The target was a DUF982 domain-containing protein from Paracoccus.

Target sequence: MPRITIRPVTYEEHAGKFRTVTDARGIGTALMMYCDPDDPAYQRAAEACLELEGGSADAEQVRFDFIAALEAAGVFVRDP

Starting nanobody, numbered sequentially along the chain: QVQLQESGGGLVQAGGSLRLSCAASRSISSLSSINWYRQPPGMQRELVATITNDGIINYADSVKGRFTISRDRARNTVYLQMNSLKPEDTGVYYCNALKIVESLPVHLSYWGQGTQVTVSS

Predicted structure:
């Protein structure tokens, strides 16, 4: 089943090690790993992630919300 | 995004009854469960009742036999019928919805603003 993807997001997993994410599963994994579920930025990005999986999302808006959630969690995003 | 609005709280004497309603802004068929929590004065919030999308119902031991959770899919509303109320049932009652998608590791939890229930002796 074809999946809607986003322009890649590369973030620092830990010092000097980077991970690149392009799809809803990768987004969801990163959100659950790093973000506080009570943070409004997590809430927006998680909603966006579900919409991307469901095929109804604006990929650039999803990317923006995801980056915002990572940054709110203190995660460095390279070349946003 | 799901918005939840509780109603039906108020002041009631011990032994009385209240019916709480939780209206959802989207179809409740798209949610994994709808739950009632309560927060007694000075205590942590506790689960009271849950109804899953497929109809599995669970209650806290403290309310079994007195409280009944039900839903009306056509009105996107979940109810909590509270009978034989006791002073210890006093608290703010919150509606909560959980959305889980099996294919993704994210979970979403939505909360209403709460409705006060006060049971006088």

All structures were predicted, and every outcome reflects a computed assessment of the interface rather than a measurement.

The first mutant carried H107L in the nanobody's CDR3 loop, where the histidine made a backbone hydrogen bond to the target's Y42. The modelled interface improved, and the replacement was kept. Leucine preserved that bond and also rested against target M32, so a nonpolar side chain probably suited the neighbouring methionine. The gain came even though binder S103 lost its hydrogen bond to target E53, and binder V106 and L108 lost contact with target L50.

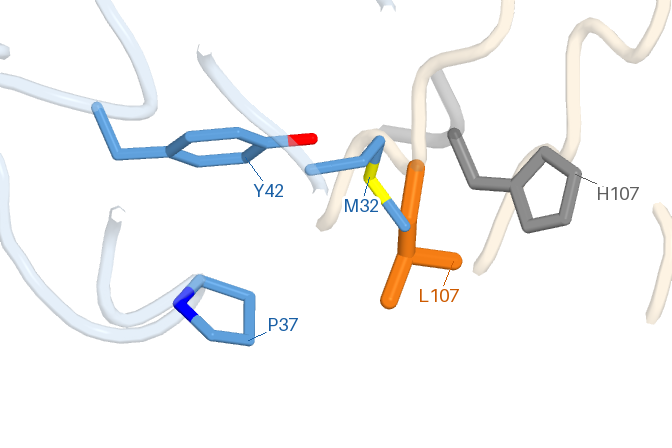
H107L beside target M32, P37 and Y42, with the old side chain in gray, the new one in orange and target residues in blue. In every panel, a dashed line is a polar contact in that particular model; the text counts only contacts that most of the models share.

V106I changed the adjacent CDR3 residue, a valine that lay against the target's G28 and A46. Predicted binding was stronger, and this became the best design so far. Isoleucine touched the same two residues. Glycine and alanine leave room on the surface of a helix, and the extra methyl group may have filled that room more fully.

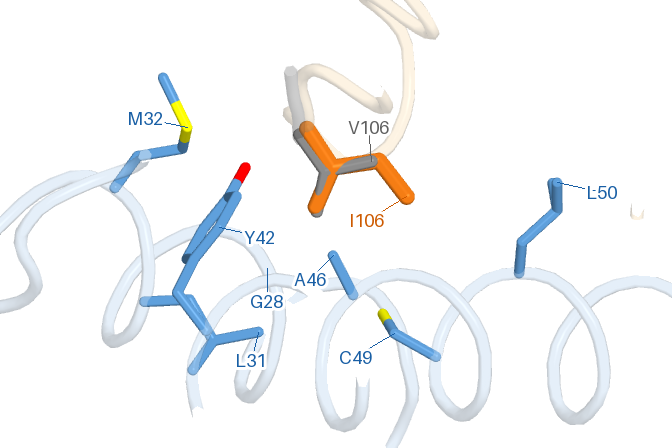
V106I among target G28, L31, M32, Y42, A46, C49 and L50.

D54G/L107H altered a CDR2 aspartate with no lasting target contact and restored histidine where the CDR3 backbone bonded to target Y42. The modelled interface deteriorated, so neither replacement was kept. The Y42 bond survived and binder S103 regained its bond to target E53, but binder S109 lost a backbone bond to target Q43. The result agreed with the earlier preference for leucine, although D54G could also have contributed.

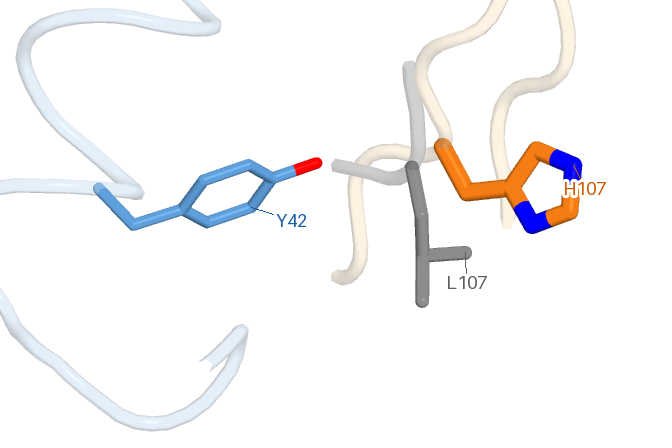
L107H next to target Y42.

L107P placed proline at the same position, where leucine held the backbone bond to target Y42. Predicted binding was far weaker, and the nanobody could not be placed on the target with confidence. Proline lacks an amide hydrogen and restricts the backbone, so it plausibly disrupted the bond or the loop shape that supported it.

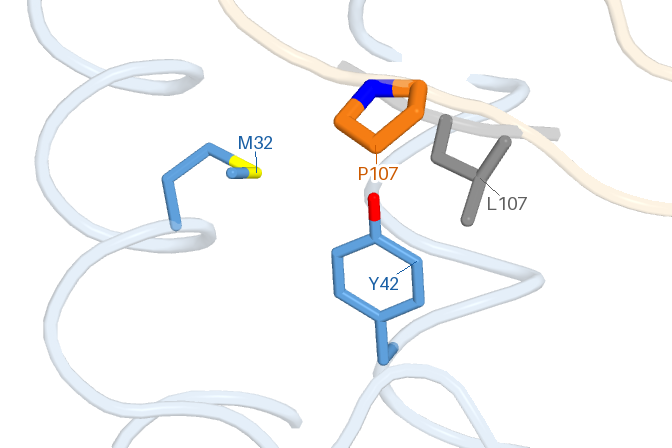
L107P near target M32 and Y42.

S109A/Y110E changed two later CDR3 residues: the serine had a backbone bond to target Q43, and the tyrosine both leaned on and hydrogen-bonded to target E47. This pair weakened predicted binding. Alanine kept the Q43 bond and added packing there, but glutamate found no steady partner, and binder Q1 lost its backbone bond to target E47. Repulsion between the two glutamates was a likely cause, though Y110E was not tested alone.

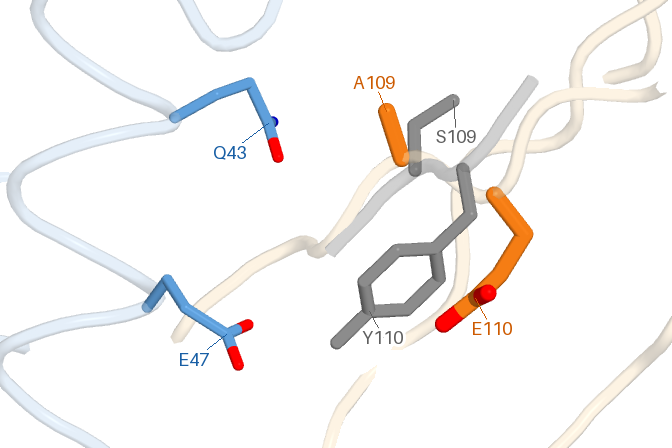
S109A/Y110E with target Q43 and E47.

I106V/Y110N shortened the side chain facing target G28 and A46 and replaced the tyrosine that engaged target E47. The modelled interface deteriorated sharply, leaving no reliable arrangement of the complex. Valine reversed an earlier gain, and asparagine may have been too short to stand in for tyrosine. Since valine had been tolerated in the starting design, it was unlikely to be the whole explanation.

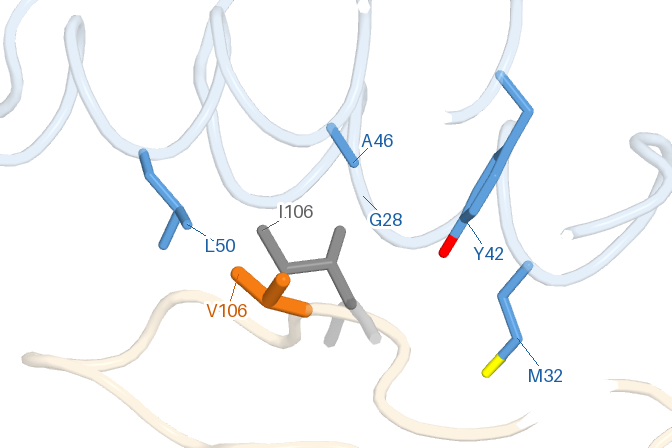
I106V with target G28, M32, Y42, A46 and L50.

P105G/L107H removed a CDR3 proline that touched target T29 and again put histidine at the position bonded to target Y42. Predicted binding stayed about the same, and the mutant was not adopted. Glycine only grazed target M32 and Y42, while histidine retained the backbone bond. Glycine's flexibility might have offset a cost from histidine, but the two effects could not be separated.

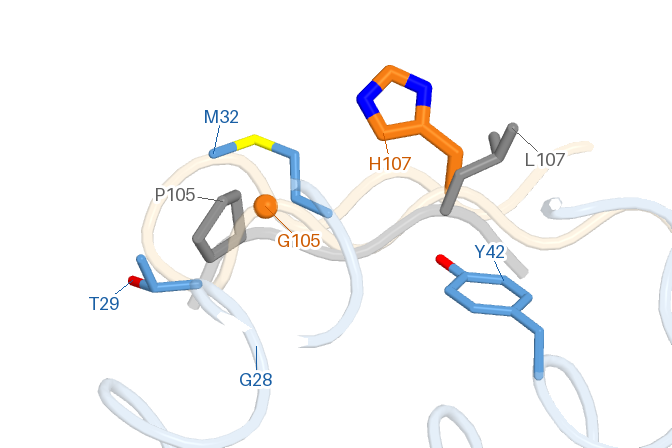
P105G/L107H near target G28, T29, M32 and Y42.

L104D/S109N replaced a CDR3 leucine nestled among target A24, C49, L50 and E53, along with the serine bonded to target Q43. The result was much weaker predicted binding, with no trustworthy placement of the nanobody. Aspartate would have brought a negative charge into a largely nonpolar patch beside a glutamate. That made it the likelier cause, although a cost from asparagine could not be excluded.

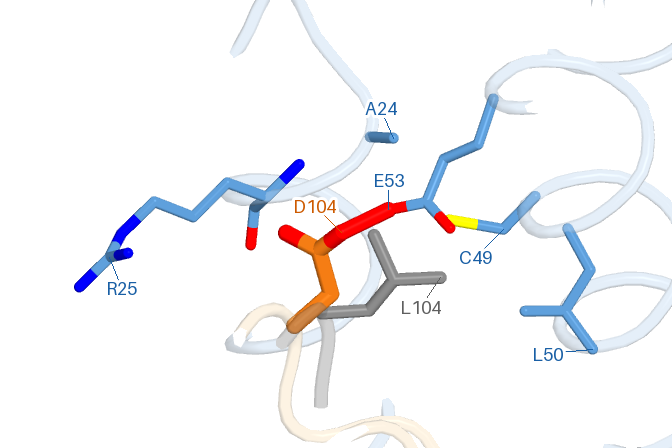
L104D among target A24, R25, C49, L50 and E53.

P105D exchanged only the proline that rested on target T29. The modelled interface was essentially unchanged, and proline stayed. Aspartate made just glancing contact with target G28, T29 and M32, suggesting that this position was exposed enough for a charge to remain in water.

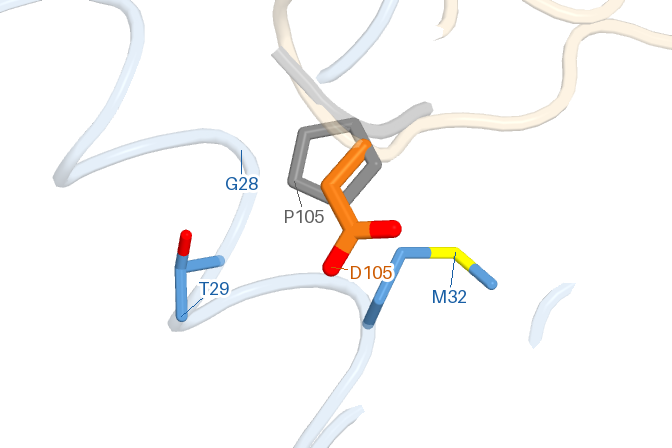
P105D beside target G28, T29 and M32.

L31F/E102S changed one nanobody residue in CDR1 and one in CDR3, neither in steady contact with the target. Predicted binding weakened. The new side chains also stayed clear of the target, while binder Q1 lost its bond to target E47 and binder P105 gained contact with target G28. These shifts did not clearly explain the result, and an indirect effect on loop shape was possible.

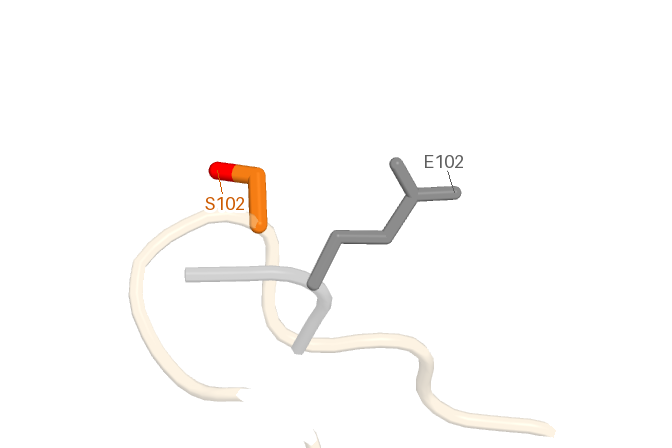
E102S, with no target residue close enough to be drawn.

S109L put a larger, nonpolar side chain where serine made its backbone bond to target Q43. There was little difference in predicted binding, so the best design so far stood. The bond persisted, and binder L109 and L107 both reached target P37. The added packing brought no evident benefit, which suggested that position 109 contributed mainly through its backbone.

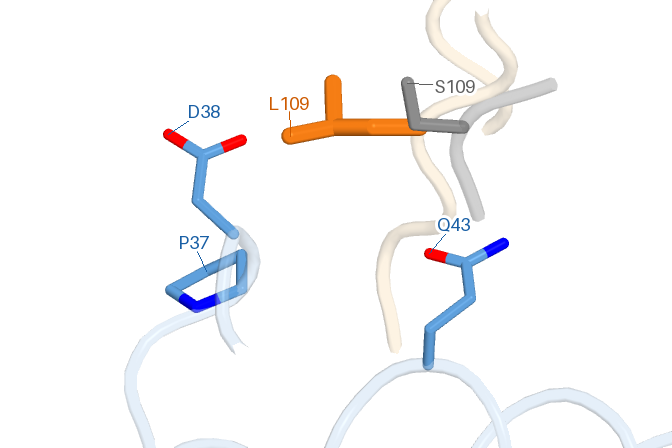
S109L near target P37, D38 and Q43.

L108H replaced the CDR3 leucine that lay across A46, E47 and L50 on a target helix. The modelled interface deteriorated greatly, and no dependable binding geometry emerged. A flat, polar histidine was probably a poor substitute for leucine against the nonpolar side chains of that helix.

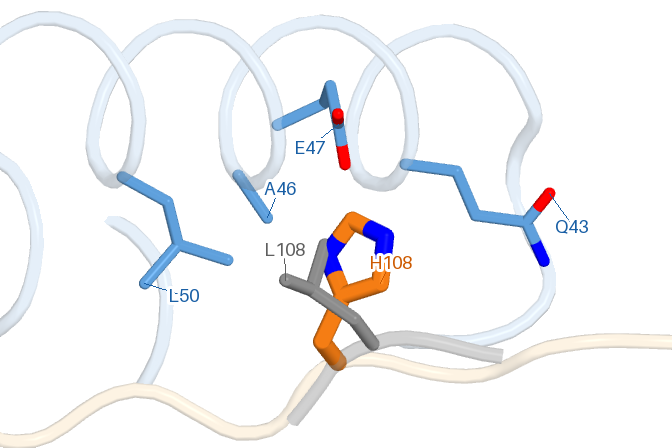
L108H with target Q43, A46, E47 and L50.

I106R/L107I changed both the isoleucine facing target G28 and A46 and the leucine bonded to target Y42. Predicted binding fell steeply, and the complex could not be modelled confidently. A long, charged arginine seemed ill suited to a small nonpolar hollow, though isoleucine's branching close to the backbone at position 107 might have added strain.

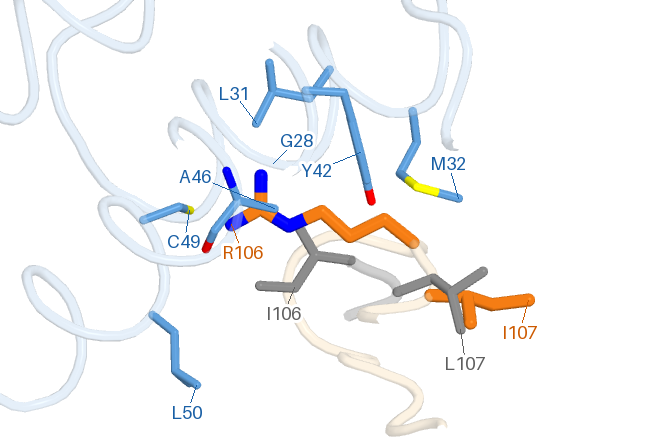
I106R/L107I laid onto the earlier design's pose, with target G28, L31, M32, Y42, A46, C49 and L50.

V101M lengthened a CDR3 side chain that touched target L50. This single replacement made predicted binding far weaker. Methionine still touched L50, and binder P105 and I106 even gained contacts with target G28 and C49, respectively, so the contacts did not account for the loss. One possibility was that valine's compact, beta-branched shape helped to hold the loop in place.

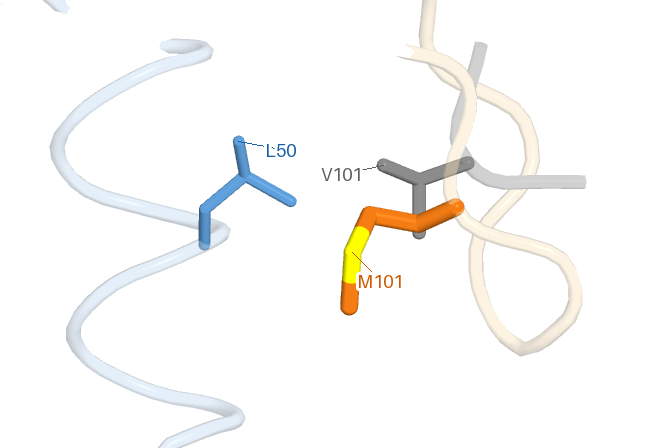
V101M beside target L50.

P105T/S109T introduced threonine for both the proline on target T29 and the serine bonded to target Q43. The modelled interface improved, and both replacements joined the best design so far. Binder T105 packed against target M32 instead of T29, while binder T109 kept the backbone bond. The new methionine contact offered a plausible reason, but neither threonine was tried alone.

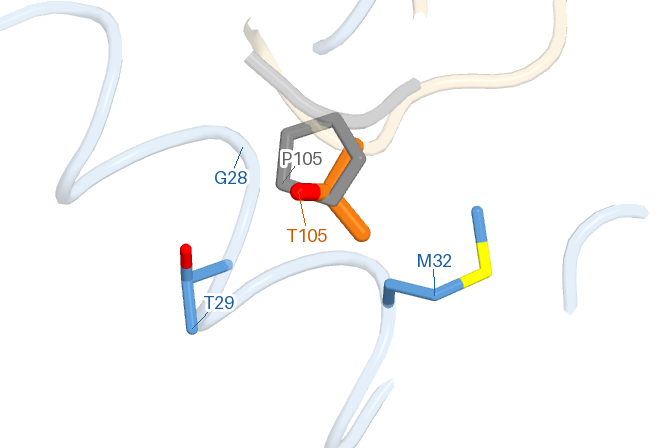
P105T with target G28, T29 and M32.

I106S/T109Y replaced the isoleucine over target G28 and A46 and the new threonine bonded to target Q43. Predicted binding became much weaker, and the nanobody's position was left uncertain. A small, polar serine would probably have left the hollow unfilled. Position 109 had accommodated leucine earlier, but the bulkier tyrosine might still have shared the blame.

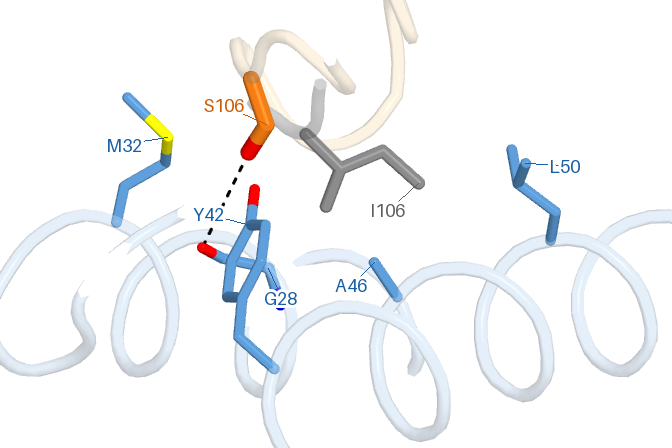
I106S among target G28, M32, Y42, A46 and L50.

L107P/Y110P put prolines at the positions that hydrogen-bonded to target Y42 and E47. A severe deterioration of the modelled interface followed, with no credible docked structure. L107P had already done similar damage alone, so any further cost of losing the tyrosine's hydrogen bond could not be judged.

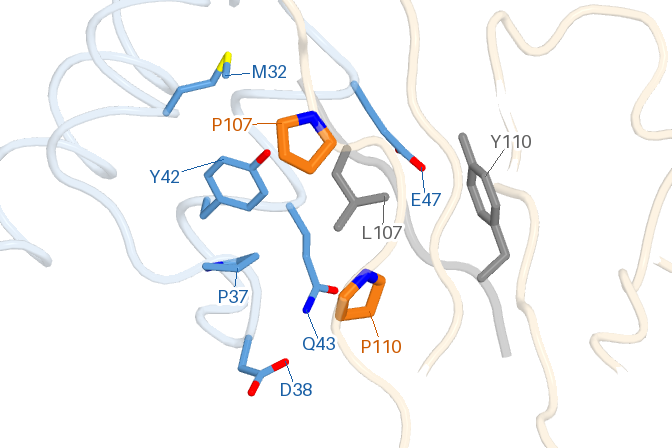
L107P/Y110P near target M32, P37, D38, Y42, Q43 and E47.

V101I added a methyl group to the valine that met target L50. Predicted binding held roughly level, and valine was retained. Isoleucine made the same contact. It shares valine's beta branching, which methionine lacks, so the result supported the idea that shape mattered here as well as nonpolar character.

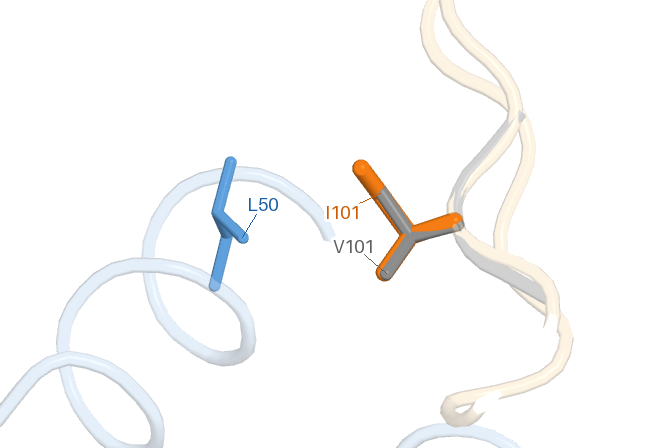
V101I next to target L50.

L108Y set an aromatic ring in place of the leucine spanning target A46, E47 and L50. The modelled interface deteriorated drastically, and no convincing bound arrangement was found. Together with the histidine result, this suggested that the site favored an aliphatic side chain over a rigid ring bearing polar atoms.

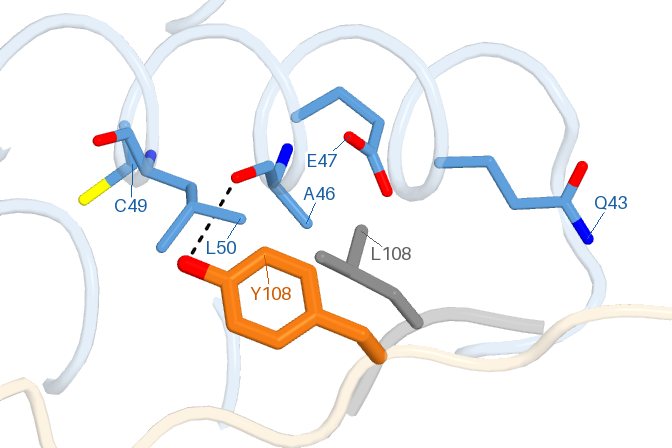
L108Y with target Q43, A46, E47, C49 and L50.

The best design overall carried P105T/V106I/H107L/S109T. Its predicted binding was far stronger than that of the starting nanobody, and its interface was modelled with moderate confidence.

Final sequence: QVQLQESGGGLVQAGGSLRLSCAASRSISSLSSINWYRQPPGMQRELVATITNDGIINYADSVKGRFTISRDRARNTVYLQMNSLKPEDTGVYYCNALKIVESLTILLTYWGQGTQVTVSS

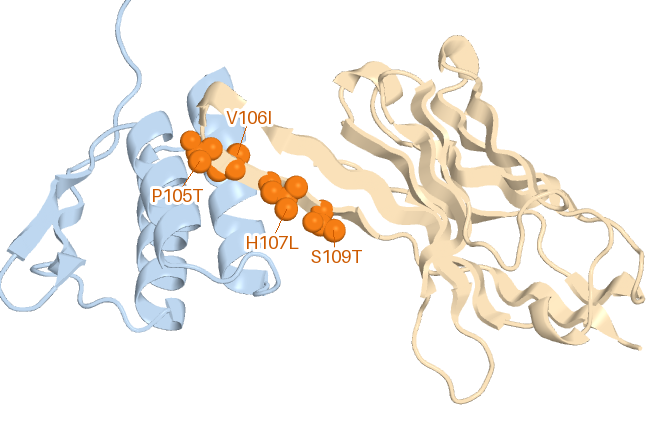
The whole final complex, with the target in pale blue, the nanobody in pale orange and the side chains that differ from the start as orange spheres.

The predictions favored a CDR3 that laid aliphatic side chains against the target's helices. Binder L104 sat among target A24, R25, C49, L50 and E53, binder I106 covered target G28 and A46, and binder L108 spanned target A46, E47 and L50. Target L50 also met binder K99 and position 101, where valine or isoleucine served equally. Hydrogen bonds bordered this core: backbone bonds joined binder L107 to target Y42 and binder T109 to target Q43, while binder Y110 and the framework residue Q1 bonded to target E47. Leucine was preferred at binder position 107, whereas 105 and 109 accepted varied side chains and did best as a pair of threonines.

The predictions argued against methionine at binder position 101, proline at 107, and histidine or tyrosine at 108. On the less certain evidence of paired replacements, they also disfavored aspartate at 104, charged or small polar residues at 106, and giving up the tyrosine at 110.